# Reshaping a minibinder against an addiction module protein

The starting design was a helical minibinder of 91 residues that rested its first and third helices against the target, an addiction module protein. All structures and binding outcomes here were computed, and none was measured.

Target sequence: MAINIDQINAMEAWFSLRNDPDFISATPEERYERRLSLADDMKERGIIDSDEWRELTEEAVAAYADELG

Starting binder: SKLRLKRLLKLVQRQFPKVMRLAKKYKQLKAAGDGEAAKVFEQTEAAYEEFMNLVGDHLEEAAELDDPDVQPDVDLVKVAVATVQQRLAQL

Binder helix 1 ran from target Trp53 and Asp40 toward target Tyr32, Tyr64 and Leu68. Helix 3 followed the target helix bearing Arg54, Glu58 and Val61. Each mutant was compared with the reference, the best design so far. Residues belong to the binder unless marked as the target's.

## Mutant 1

The mutations were p.Pro17Arg, p.Arg21Asn and p.Arg87Thr. Pro17 had nestled against target Glu29, Tyr32 and Tyr64, Arg21 had formed a salt bridge with target Glu29, and Arg87 had hydrogen-bonded to the target backbone at Ala65 and Gly69.

Predicted binding was much weaker. No reliable pose emerged, so crowding at position 17 and lost polar anchors were only possible causes.

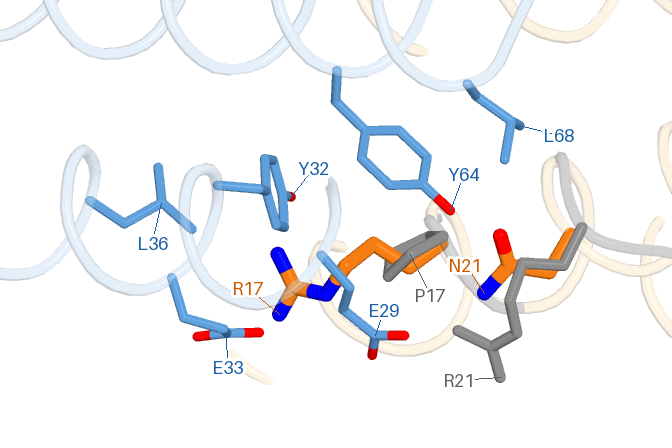
The p.Pro17Arg and p.Arg21Asn mutations overlaid on the reference pose near target Glu29, Tyr32 and Tyr64, with old side chains gray, new ones orange and target residues blue. Throughout, dashed lines are the polar contacts of just the one model drawn; the text goes by what most predictions agree on, which may be fewer bonds.

## Mutant 2

This mutant combined p.Phe16Asn, p.Asp75Gly and p.Leu76Val. Phe16 had lain against target Tyr32, Val61 and Tyr64. On helix 3, Asp75 had touched target Arg54, and Leu76 target Trp53, Thr57 and Glu58.

It was expected to be a far weaker binder and could not be placed with confidence. Polar asparagine probably suited the hydrophobic patch poorly, and glycine may have loosened helix 3.

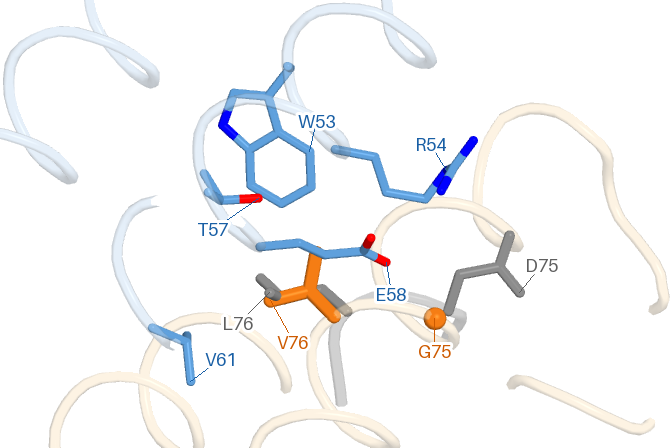
The p.Leu76Val and p.Asp75Gly mutations beside target Trp53, Arg54 and Thr57.

## Mutant 3

Next came p.Lys2Arg, p.Gln13Thr and, on helix 2, p.His58Phe. Only Gln13 had steadily met the target, touching its Leu36 and making a backbone hydrogen bond to its Tyr32.

Predicted binding was stronger, and this mutant became the reference. Thr13 kept both interactions while Arg2 and Phe58 found no steady partner, so the contacts did not explain the gain.

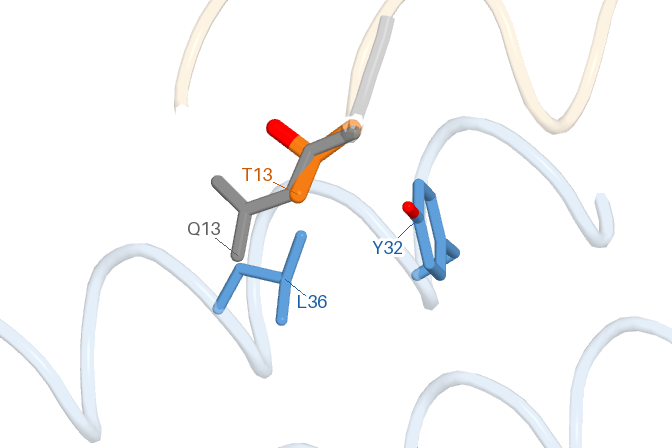
The p.Gln13Thr mutation beside target Tyr32 and Leu36.

## Mutant 4

Helix 3 received p.Pro72Asp, p.Asp75Ala and p.Leu76Phe. Pro72 had touched target Ser50, Trp53 and Arg54. In this reference Asp75 formed a salt bridge with that arginine, and Leu76 leaned on the tryptophan.

The result was expected to be a weaker binder. Asp72 paired with target Lys43 and Arg54, and Phe76 reached target Leu36 and Val61. However, position 75 lost its bridge, and Leu9 and Asp73 left target Trp53. Disturbed packing may have outweighed the new charge pairs.

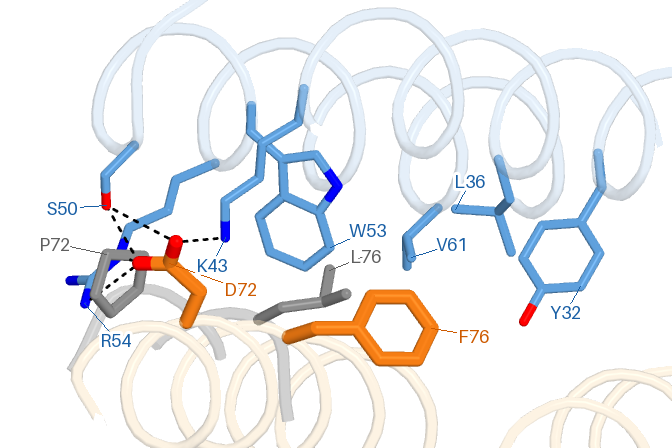
The p.Pro72Asp and p.Leu76Phe mutations among target Leu36, Lys43, Trp53 and Arg54.

## Mutant 5

Three positive charges were replaced through p.Arg21Gly, p.Lys24Leu and p.Arg87Gln. Arg21 had paired with target Glu29, Lys24 had hydrogen-bonded to the backbone of target Leu68, and Arg87 to the target backbone nearby.

Predicted binding weakened sharply, with no dependable pose. As in mutant 1, both arginines were gone, suggesting that they helped position the binder.

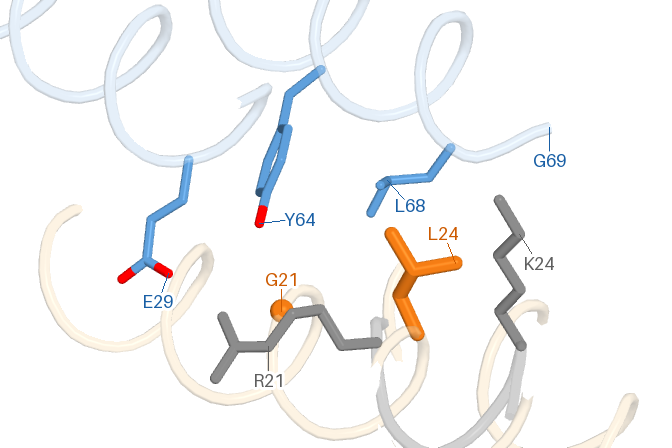
The p.Arg21Gly and p.Lys24Leu mutations near target Glu29 and Leu68.

## Mutant 6

The reversion p.Thr13Gln accompanied p.Asp73Gln and p.Ala80Ile. Thr13 had contacted target Tyr32 and Leu36, Asp73 had touched target Trp53, and Ala80 had only grazed target Val61.

This mutant was expected to be a stronger binder and became the reference. Gln13 and Gln73 kept their predecessors' partners, while Ile80 settled against target Val61. Better hydrophobic filling plausibly helped, even though Pro72 left target Trp53 and Asp75 lost its salt bridge. No mutation was tested alone.

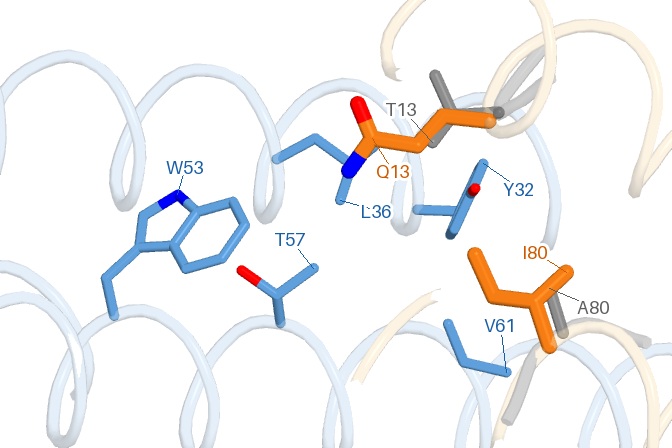
The p.Thr13Gln and p.Ala80Ile mutations with target Tyr32, Leu36 and Val61.

## Mutant 7

Helix 1 took p.Lys10Arg, p.Phe16Gln and p.Lys24Leu. Lys10 had formed a salt bridge with target Asp40, Phe16 had covered the hydrophobic patch, and Lys24 had held target Leu68.

Predicted binding was far weaker and the pose uncertain. Another polar replacement for Phe16 was a likely contributor.

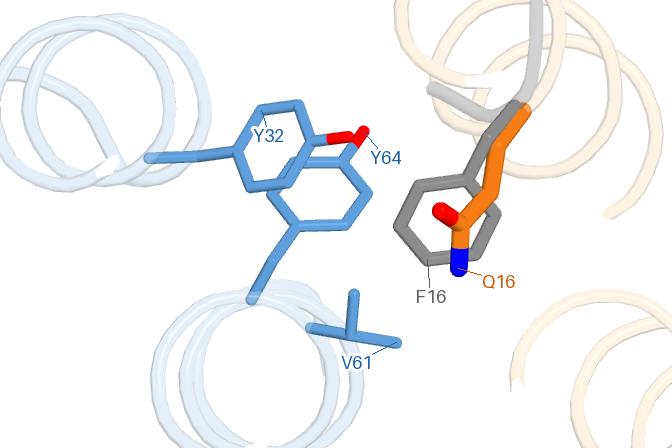
The p.Phe16Gln mutation overlaid on the reference pose beside target Tyr32, Val61 and Tyr64.

## Mutant 8

Here the mutations were p.Gln13Met, p.Phe16Leu and p.Val79Trp. Gln13 and Phe16 had both met target Tyr32, and Val79 had touched target Glu58.

A much weaker binder was predicted. Met13 lay against target Tyr32 and Trp79 added target Val61, but Leu16 lost that tyrosine and Lys10 lost its salt bridge. Hydrophobicity alone may not have replaced the reach of an aromatic ring at position 16.

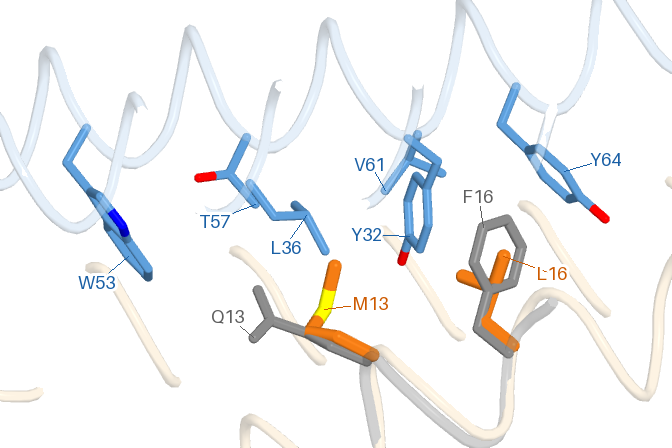
The p.Gln13Met and p.Phe16Leu mutations near target Tyr32, Leu36 and Tyr64.

## Mutant 9

The same positions received p.Gln13Trp, p.Phe16Asp and p.Val79His, replacing side chains that had touched target Leu36, the hydrophobic patch and target Glu58, respectively.

Predicted binding was again much weaker, without a trustworthy pose. Burying aspartate's charge would probably have been costly, as might accommodating tryptophan's bulk.

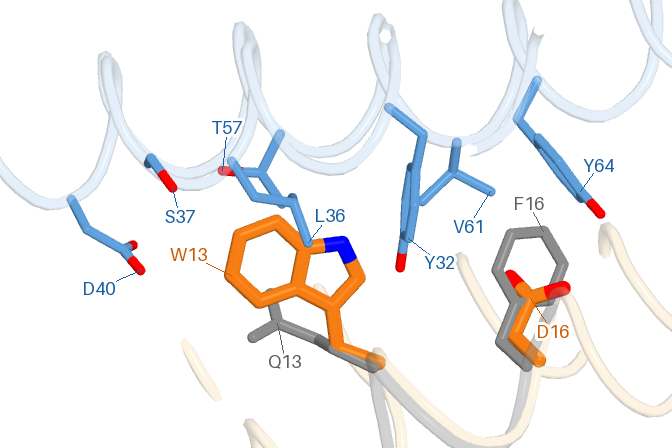
The p.Gln13Trp and p.Phe16Asp mutations overlaid on the reference pose near target Tyr32, Leu36 and Val61.

## Mutant 10

This mutant carried p.Lys10Asp, p.Phe16Val and p.Ile80Phe. Lys10 had paired with target Asp40, while Phe16 and Ile80 had shared target Val61.

It was expected to be a much weaker binder. Phe80 kept that contact, but Val16 scarcely reached target Tyr32 and Val61, Asp10 sat near target Asp40, and Pro17 lost its backbone hydrogen bond to target Tyr64. An underfilled patch and charge repulsion likely both contributed.

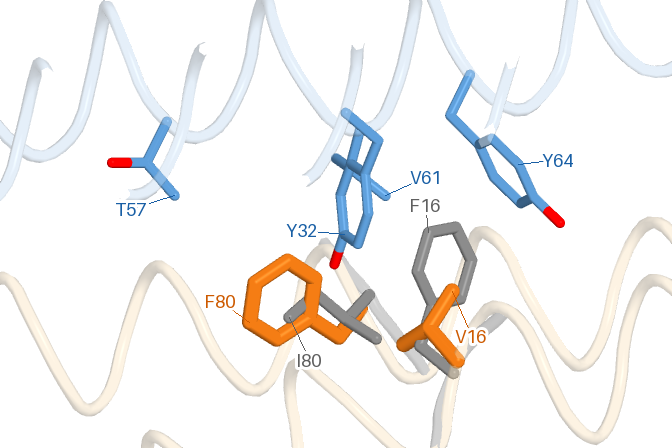
The p.Phe16Val and p.Ile80Phe mutations around target Tyr32, Val61 and Tyr64.

## Mutant 11

The next set was p.Met20Val, p.Val79Phe and p.Ile80Ala. Met20 had rested on target Tyr64 and Ala65, Val79 on target Glu58, and Ile80 on target Val61.

Predicted binding was weaker. Val20 traded target Ala65 for target Leu68, and Ala80 hardly reached target Val61. Phe79 added target Val61 and Ala62, apparently without making up for the shorter side chains.

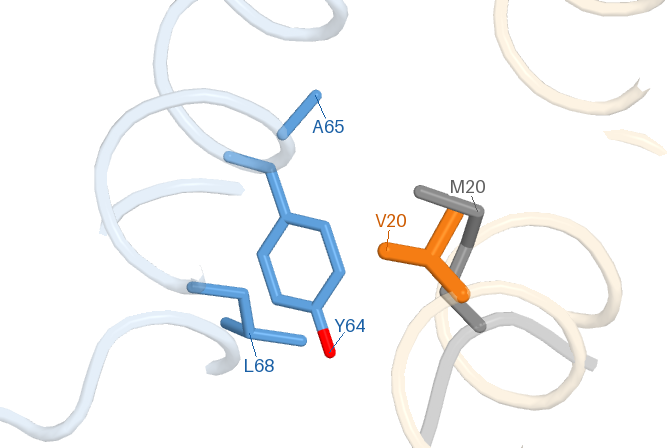
The p.Met20Val mutation beside target Tyr64, Ala65 and Leu68.

## Mutant 12

In this mutant, p.Phe16Gln and p.Pro17Val joined p.Pro72His. Phe16 and Pro17 had shared target Tyr32 and Tyr64, and Pro72 had touched target Ser50 and Arg54.

A far weaker binder was expected, and its placement was unresolved. Altering both neighbors of the tyrosines probably mattered, though histidine's effect could not be separated.

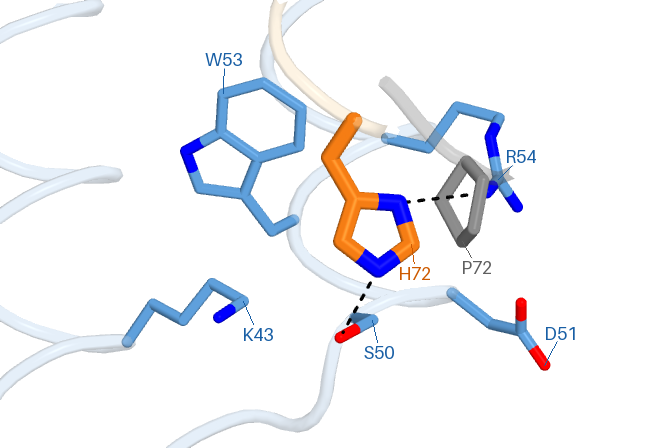
The p.Pro72His mutation near target Ser50, Trp53 and Arg54.

## Mutant 13

The mutations p.Lys24Tyr, p.Pro72Lys and p.Gln73Arg came together. Lys24 had held target Leu68, Pro72 had met target Ser50 and Arg54, and Gln73 target Trp53.

Predicted binding weakened. Lys72 gained a salt bridge with target Asp51 and Arg73 stayed on target Trp53, but Tyr24 lacked lysine's hydrogen bond to the target backbone. The new charge pair may not have repaid that loss or the loss of proline's rigidity.

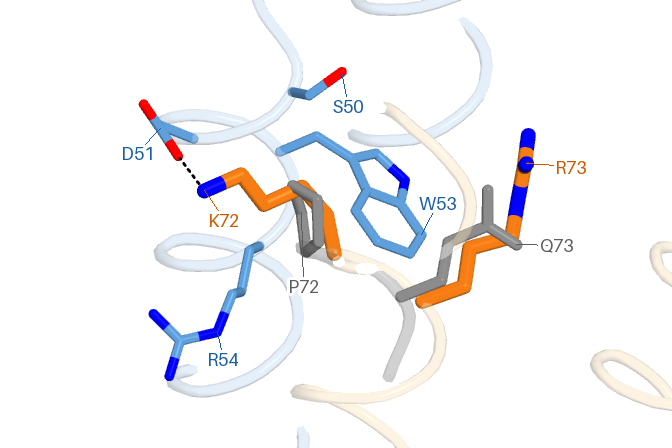
The p.Pro72Lys and p.Gln73Arg mutations beside target Asp51 and Trp53.

## Mutant 14

This combination comprised p.Lys10Arg, p.Lys24Gln and p.Leu76Val. The lysines had bonded to target Asp40 and Leu68, and Leu76 had touched target Trp53, Thr57 and Glu58.

Predicted binding was about unchanged, and the reference stayed. Both lysine bonds disappeared, while Val76 met target Trp53, Arg54 and Thr57. Pro72 regained target Trp53 and Asp75 its salt bridge, possibly compensating.

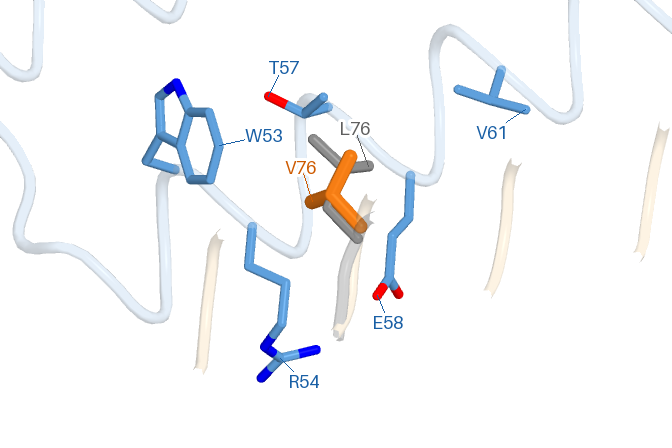
The p.Leu76Val mutation among target Trp53, Arg54 and Thr57.

## Mutant 15

Here p.Leu9Gln accompanied p.Pro17Gly and p.Asp75Glu. Leu9 had touched target Trp53, Pro17 target Glu29, Tyr32 and Tyr64, and Asp75 target Arg54.

The mutant was expected to be a much weaker binder. Gln9 and Glu75 retained those partners, whereas Gly17 kept only the backbone hydrogen bond to target Tyr64. This suggested that proline's ring supplied important packing.

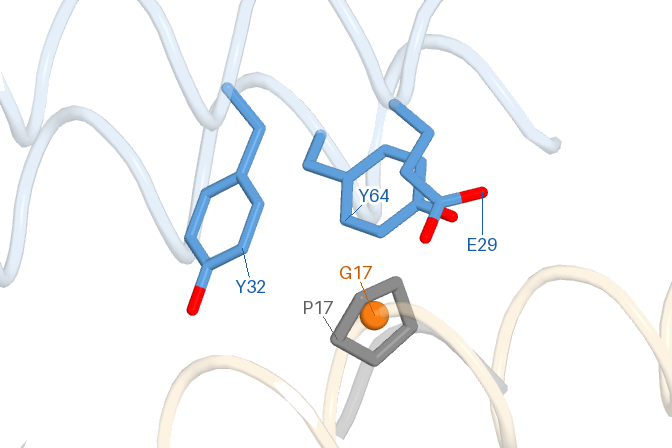
The p.Pro17Gly mutation beside target Glu29, Tyr32 and Tyr64.

## Mutant 16

Helix 3 took p.Asp75Gln, p.Leu76Tyr and p.Val79Tyr. The old residues had together covered target Trp53, Arg54, Thr57 and Glu58.

Predicted binding was similar, so the reference was retained. Those contacts persisted, and both tyrosines also reached target Val61. This stretch seemed to accept larger side chains without rewarding them.

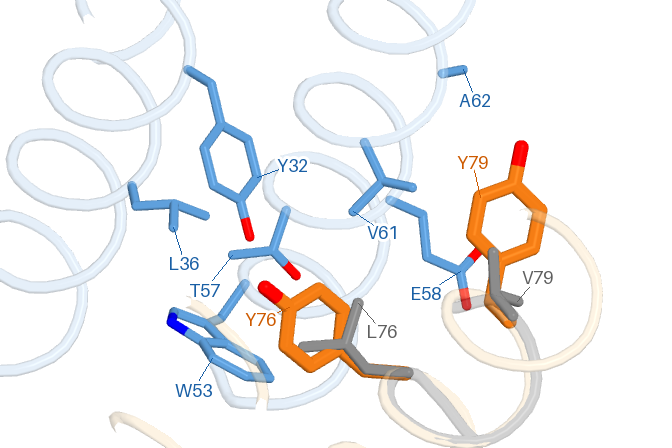
The p.Leu76Tyr and p.Val79Tyr mutations along target Trp53, Glu58 and Val61.

## Mutant 17

The mutations were p.Leu76Thr, p.Ile80Val and p.Thr83Met. Leu76 had touched target Trp53, Thr57 and Glu58, while Ile80 and Thr83 had met target Val61.

A weaker binder was expected. Met83 added target Ala62 and Ala65 and Val80 stayed on target Val61, but Thr76 lost target Glu58. Reduced hydrophobic bulk at positions 76 and 80 may have outweighed methionine's reach.

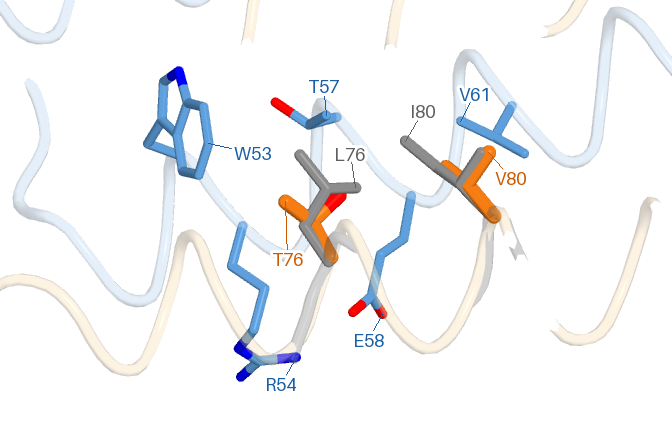
The p.Leu76Thr and p.Ile80Val mutations near target Trp53, Glu58 and Val61.

## What the predictions favored

The best design was mutant 6, which differed from the start by p.Lys2Arg, p.His58Phe, p.Asp73Gln and p.Ala80Ile. It was expected to be a stronger binder than the starting design, and its interface was modelled confidently.

Final binder: SRLRLKRLLKLVQRQFPKVMRLAKKYKQLKAAGDGEAAKVFEQTEAAYEEFMNLVGDFLEEAAELDDPDVQPQVDLVKVIVATVQQRLAQL

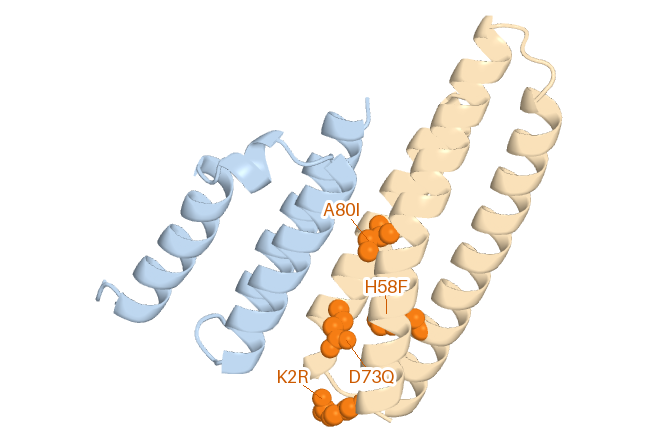
The final complex, with the target pale blue, the binder pale orange and side chains differing from the start as orange spheres.

Because mutations came in threes, lessons about single positions remained inferences. The predictions most consistently favored aromatic Phe16 and compact Pro17 against target Tyr32 and Tyr64: every mutant altering either had much weaker predicted binding. They also favored substantial hydrophobic side chains nearby, with Met20 on target Tyr64 and Ile80 on target Val61.

Among polar contacts, they favored keeping Arg21 by target Glu29 and Arg87 by the target's terminal backbone, while the bonds from Lys10 and Lys24 appeared more dispensable. Positions 75, 76 and 79 tolerated some variety. The predictions argued against small or polar residues at position 16, a negative charge facing target Asp40, and trading established contacts for new salt bridges around position 72.